Biochemist: The target is D,D-heptose 1,7-bisphosphate phosphatase from Bacteroidota, possibly just one domain: MRPVLFIDRDGVVLQEPPTDFQIDSISKTSFVKGSISALAQIASSFDYYKVMVTNQDGLGTDSYPEETFFPFHNLMLRTLEGEGFVFDEMIIDRTFASENQPTRKPGTALLQHFFNTAQFDLTRSFVIGDRWSDIQLAKNLGCKAI

The starting minibinder is: QEELEEALEEIKEEAMDIIDKLAEVFQKKIEEAGDDEEKRKTYIQAFLNILVYIADIAKERRRRIQ

Structure prediction before any mutation:
Amino acid sequence: MRPVLFIDRDGVVLQEPPTDFQIDSISKTSFVKGSISALAQIASSFDYYKVMVTNQDGLGTDSYPEETFFPFHNLMLRTLEGEGFVFDEMIIDRTFASENQPTRKPGTALLQHFFNTAQFDLTRSFVIGDRWSDIQLAKNLGCKAI
Amino acid sequence: QEELEEALEEIKEEAMDIIDKLAEVFQKKIEEAGDDEEKRKTYIQAFLNILVYIADIAKERRRRIQ
């Protein structure tokens, strides 16, 4: 039974761009200071199941084409892997906030398998994220918010 | 070999117990910060820095028994 670390991408791993919340080019972002080092240390030292949970409004539509998102997203993943960190799962919601879908944080529709207490220990798990939706997600999962 | 593996696992579990207690403290601080985004970001960064420190200590403890 493994504790889970739910990690937001934007604001935790990558800096959010100040204007439009889309990281759709290399020039818009960088890693949050110390994030690569911290994540690498967590992976090498502890036995957390590591999950990215991110809301990416409109991904796959004309307003946010996949071809602008994935090159840098995949570079981020390769950079982390080179330092020894790999996400075990990546949960990406693509819906706009106005759609009010339960798949978008703080909804848990894409996270239901984490309620299996034979596999995961949510009482020793936590969500790391800088937005209200991350705090409410932790409450909805029954784990701690950081 | 079996004794060493048990000792290595105990070091990891002790460190994760400390992280659990730390997370409880930081969750309260983040809740107390409310809408203060800068304070929440500061607490998140502090939590991650202390996690790195706990990881470094656990690595050194494992190195010493090997």

How does it sit?

Structural biologist: Its two helices lay hydrophobic side chains against target Phe46, Phe126 and Ile146, with salt bridges to target Arg124. Every structure and effect on binding here comes from computation rather than experiment.

Biochemist: Take binder substitutions M16F, I19L, I44L and F47L together. Met16 and Ile19 touch target Phe46 and Tyr48; Ile44 and Phe47 touch target Ile146.

Structural biologist: The modelled interface deteriorates sharply, with no reliable placement. Reshaping so much hydrophobic surface probably spoils the fit.

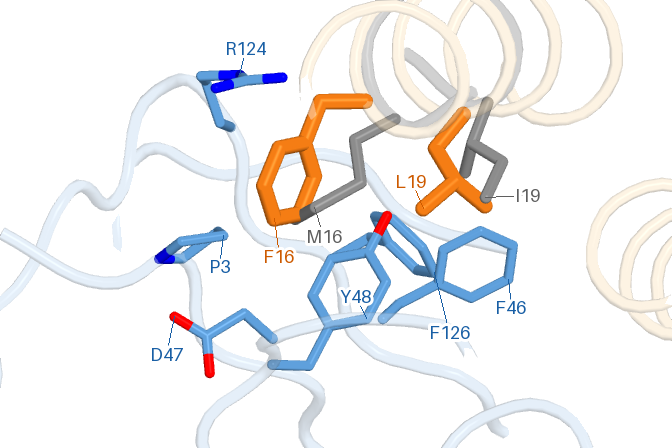
M16F and I19L near target Phe46 and Tyr48, overlaid on the earlier pose, with old side chains gray, new ones orange and target residues blue. These views use one predicted model apiece and draw its polar contacts as dashes; some don't hold up in repeat predictions, and the text doesn't count them.

Biochemist: What about A15V, D20E and I30L? The original residues contact target Phe46, Arg124 and Ile146, respectively.

Structural biologist: This variant is far less likely to bind, by the model. It finds no convincing pose, so contacts cannot identify a culprit.

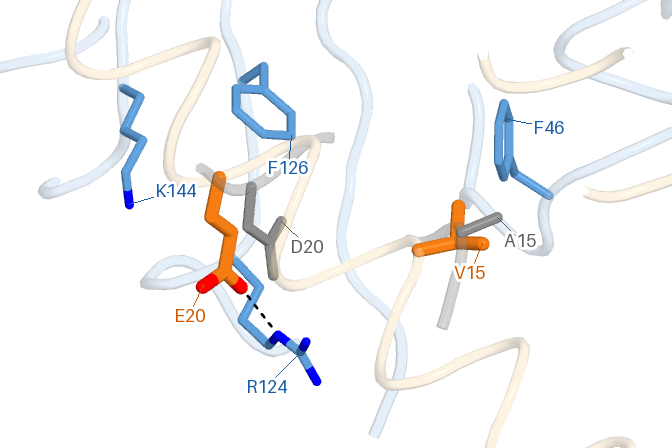
D20E and A15V near target Phe46 and Arg124.

Biochemist: And D17P, where the aspartate forms a salt bridge with target Arg124?

Structural biologist: It is strongly disfavored by the calculation and cannot be placed confidently. Proline lacks a backbone amide hydrogen and probably disrupts the first helix.

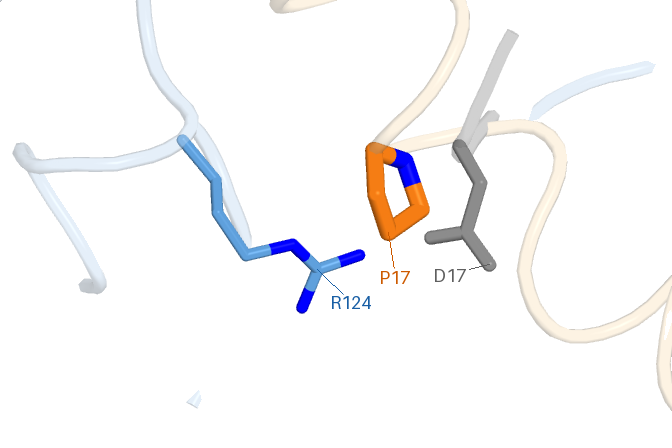
D17P near target Arg124.

Biochemist: L51I changes a second-helix leucine resting on target Ile42.

Structural biologist: That comes out ahead in the prediction and becomes the parent sequence, the basis for further comparisons. Ile51 keeps the contact, perhaps fitting more snugly, while binder Asp20 switches its salt bridge from target Arg124 to Lys144.

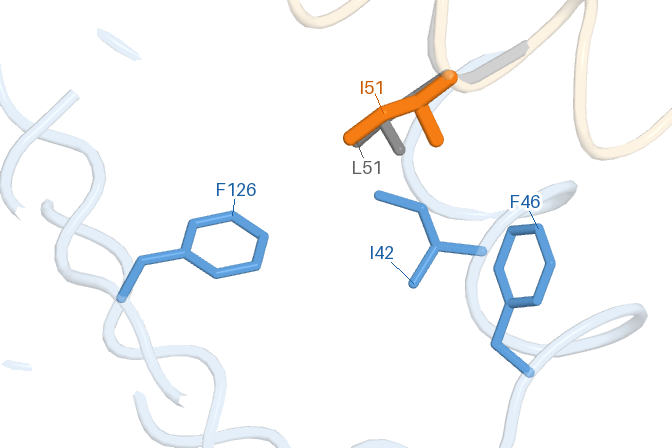
L51I beside target Ile42, Phe46 and Phe126.

Biochemist: Consider F47W, I54N and D56E. Phe47 touches target Phe126 and Ile146, Ile54 grazes target Phe46, and Asp56 hydrogen-bonds to target Gln41.

Structural biologist: The combination is predicted to bind much more weakly, without a dependable pose. Tryptophan may crowd the site, though the other substitutions could be responsible.

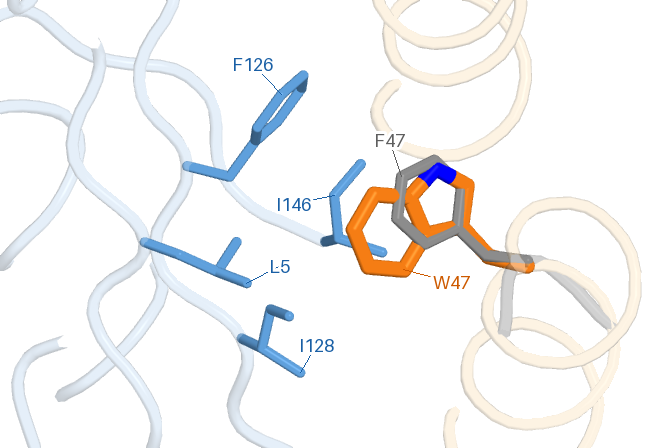
F47W near target Phe126, Ile128 and Ile146.

Biochemist: How about Q27V, G34I and I54W? Gln27 touches target Lys144 and hydrogen-bonds to target Ala145's backbone. Loop residue Gly34 has no lasting contact, and Ile54 skims target Phe46.

Structural biologist: They come out far behind in the prediction. Val27 loses the hydrogen bond, Ile34 reaches target Trp132, and Trp54 adds little. Replacing the flexible glycine might strain the loop, but no cause is isolated.

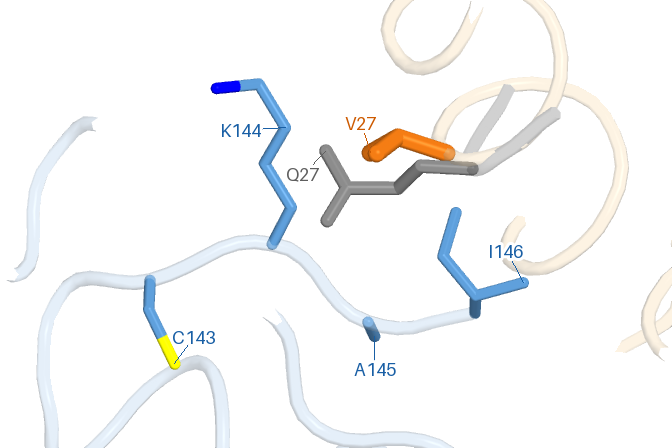
Q27V beside target Lys144 and Ala145.

Biochemist: Q27S changes that same hydrogen-bonding glutamine alone.

Structural biologist: Predicted binding is essentially unchanged, so Gln27 stays. Serine touches target Ala145 without the hydrogen bond, suggesting that bond is dispensable.

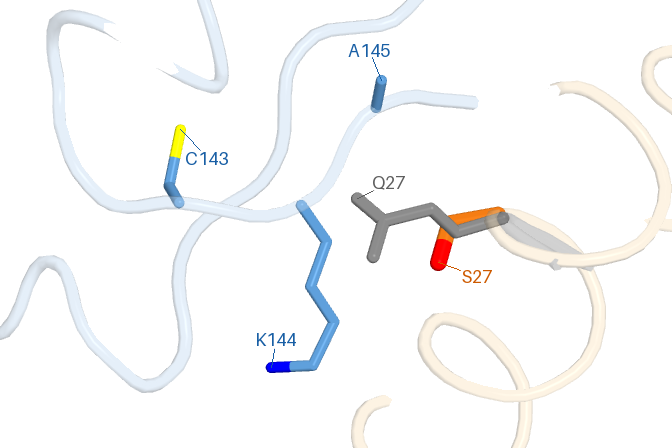
Q27S beside target Lys144 and Ala145.

Biochemist: E37R replaces a glutamate that lies near target Asp130 without steady contact.

Structural biologist: The modelled interface improves, and Arg37 joins the parent sequence. It forms salt bridges with target Glu16 and Asp130, as binder Lys41 now does with Asp130. Positive charge apparently suits this acidic patch, despite target Arg131 nearby.

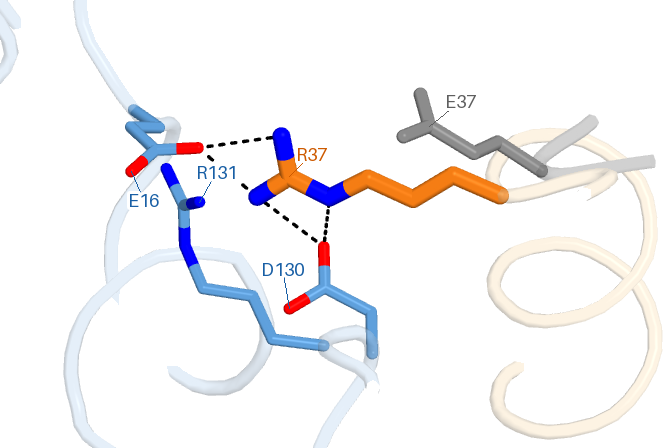
E37R among target Glu16, Asp130 and Arg131.

Biochemist: And R40E? Arg40 hydrogen-bonds to target Asp130's backbone and leans on target Ile135.

Structural biologist: That is much less likely to bind, by the model. Glu40 loses both interactions and lies against Asp130, whose negative charge probably repels it. Binder Arg37 also loses packing.

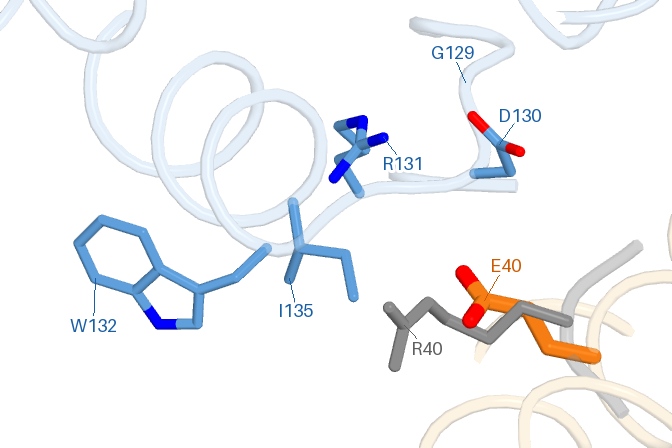
R40E near target Asp130 and Ile135.

Biochemist: Take M16V, L48A and V52Y. Met16 nestles among target Pro3, Phe46, Asp47 and Tyr48. Binder Leu48 and Val52 both touch target Ala38.

Structural biologist: The calculation heavily disfavors them and yields no trustworthy pose. The smaller residues may leave gaps, or tyrosine may clash.

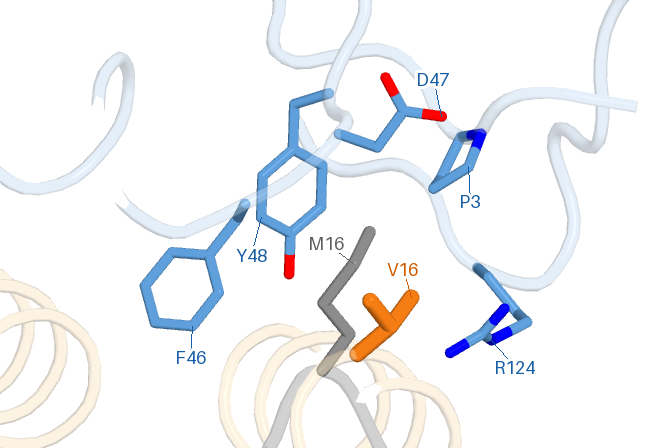
M16V near target Pro3, Phe46 and Tyr48, overlaid on the earlier pose.

Biochemist: What does V52I do? The valine contacts target Ala38 and Gln41.

Structural biologist: It comes out about level in the prediction and is not adopted. Isoleucine also reaches target Ser37, apparently for little benefit.

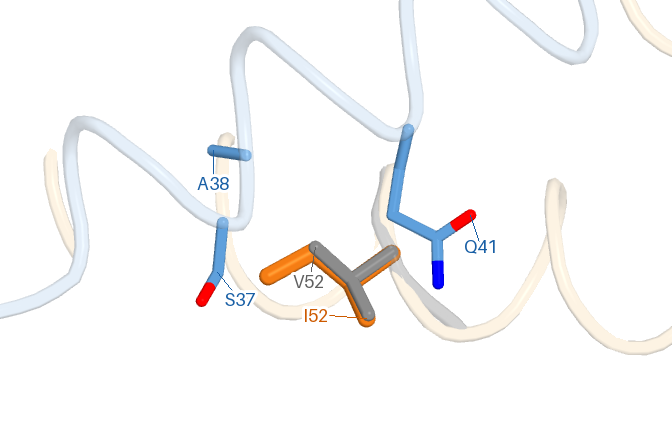
V52I beside target Ser37, Ala38 and Gln41.

Biochemist: R37W replaces the arginine paired with target Glu16 and Asp130.

Structural biologist: This variant is predicted to bind more weakly. Tryptophan lies against target Asp130, Arg131 and Trp132, but the salt bridges vanish, including binder Lys41's. Charge seems more valuable here than bulk.

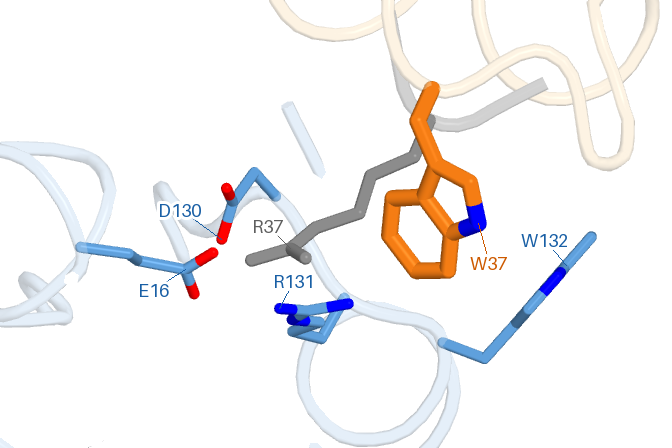
R37W near target Glu16, Asp130 and Trp132.

Biochemist: Now combine A23G, L48W and V52I. Ala23 brushes target Lys144 and Ile146; Leu48 and Val52 rest on target Ala38.

Structural biologist: The calculation favors this variant, and all three enter the parent sequence. Trp48 spans target Val12, Ser35, Ala38 and Ile128, Ile52 touches target Ser37 and Ala38, and Gly23 makes little contact. Since V52I alone is neutral, tryptophan filling a hydrophobic hollow is a plausible explanation, though A23G could contribute.

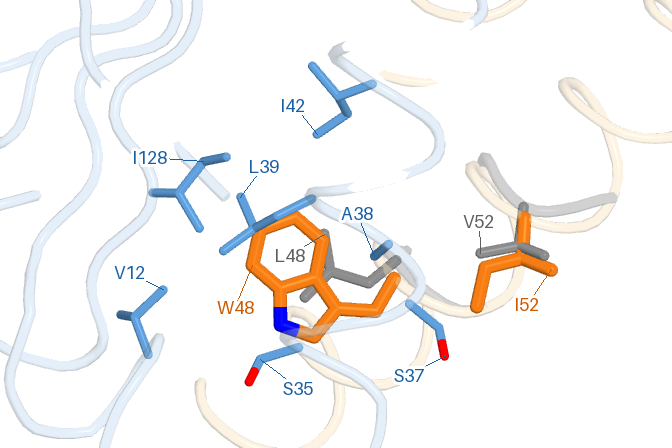
L48W and V52I near target Val12, Ala38 and Ile128.

Biochemist: What of V25A, I30V, Q45E and A55G? Val25 has no regular partner, Ile30 touches target Ile135, Ala145 and Ile146, Gln45 hydrogen-bonds to target Lys33's backbone, and Ala55 meets target Gln41 and Phe46.

Structural biologist: Together they are more likely to bind, by the model, and are carried forward. Ala25 remains unengaged, Val30 keeps only Ala145, and Glu45 loses the hydrogen bond. Gly55's backbone hydrogen-bonds to target Ser45, perhaps through a closer approach, but individual contributions are unresolved.

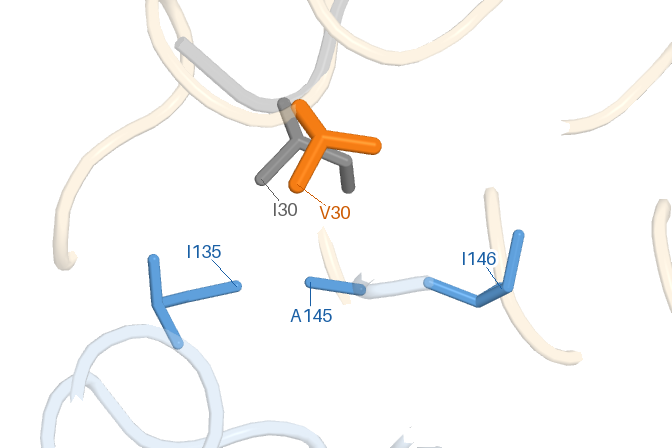
I30V near target Ile135, Ala145 and Ile146.

Biochemist: D17N alters an aspartate that now only grazes target Arg124.

Structural biologist: The modelled interface holds steady, and Asp17 stays. Asparagine hydrogen-bonds to Arg124, so proline's problem is probably backbone geometry rather than lost charge.

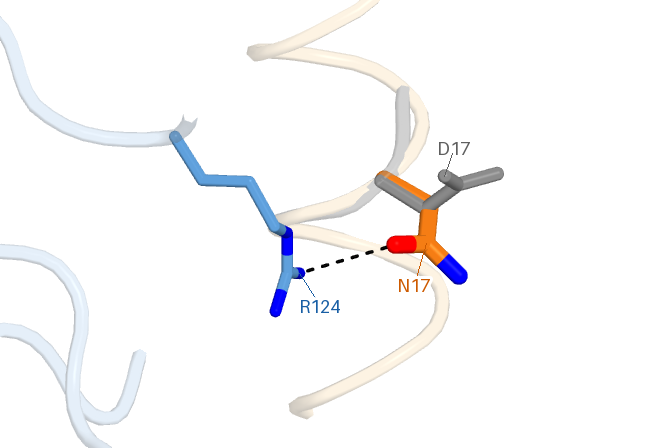
D17N beside target Arg124.

Biochemist: And R64A, where the arginine has no persistent target contact?

Structural biologist: The calculation is indifferent, and the parent sequence stands. Alanine makes no steady contact either, as expected away from the interface.

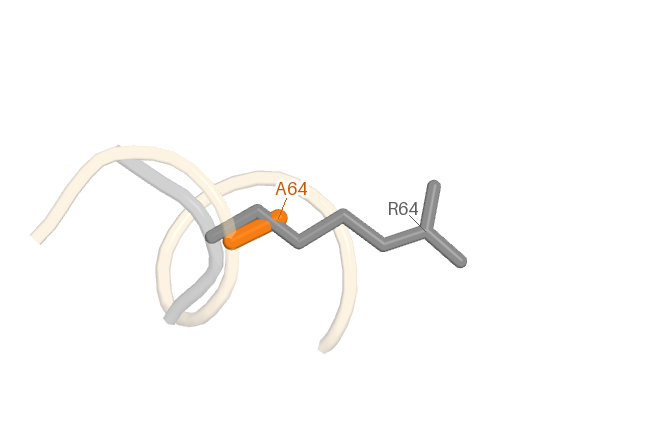
R64A, with no target residue close enough to draw.

Biochemist: F47L replaces the ring lying on target Ile128 and Ile146.

Structural biologist: It comes out behind in the prediction. Leucine keeps both partners, but binder Ile44 loses target Ile128, and binder Asp20 swaps target Lys144 for Arg124. The smaller side chain may let the helices shift.

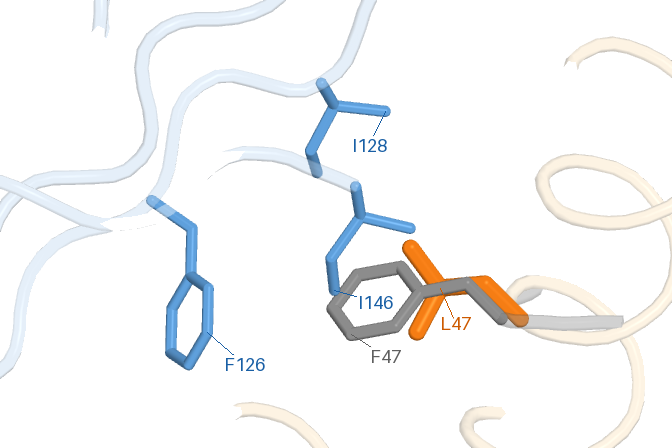
F47L near target Phe126, Ile128 and Ile146.

Biochemist: Which design is best overall?

Structural biologist: The one carrying A23G, V25A, I30V, E37R, Q45E, L48W, L51I, V52I and A55G, which has a confident modelled interface and is predicted to bind much more tightly than the start: QEELEEALEEIKEEAMDIIDKLGEAFQKKVEEAGDDREKRKTYIEAFWNIIIYIGDIAKERRRRIQ

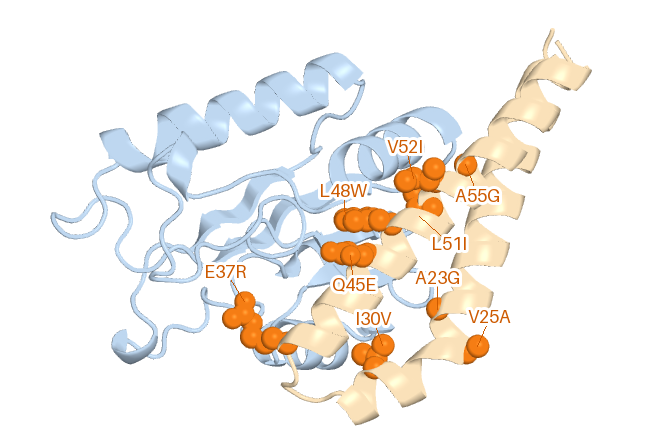
The final complex, with the target pale blue, the binder pale orange and side chains differing from the start as orange spheres.

Biochemist: So what does this target want?

Structural biologist: The predictions favor a hydrophobic center: binder Phe47 over target Ile128 and Ile146, and binder Ile51 against target Ile42. The best design also sets Trp48 between target Val12 and Ala38 and retains Met16, Ile19 and Ile44, although none is tested alone. Beside that center, the predictions favor arginines at binder positions 37 and 40, facing the acidic patch around target Asp130.

Binder positions 17, 27, 52 and 64 tolerate some change. The calculation argues against proline within the first helix, glutamate at 37 or 40, trading Arg37 for an aromatic ring, shrinking Phe47 to leucine, and remodelling several central contacts at once without a better-fitting replacement.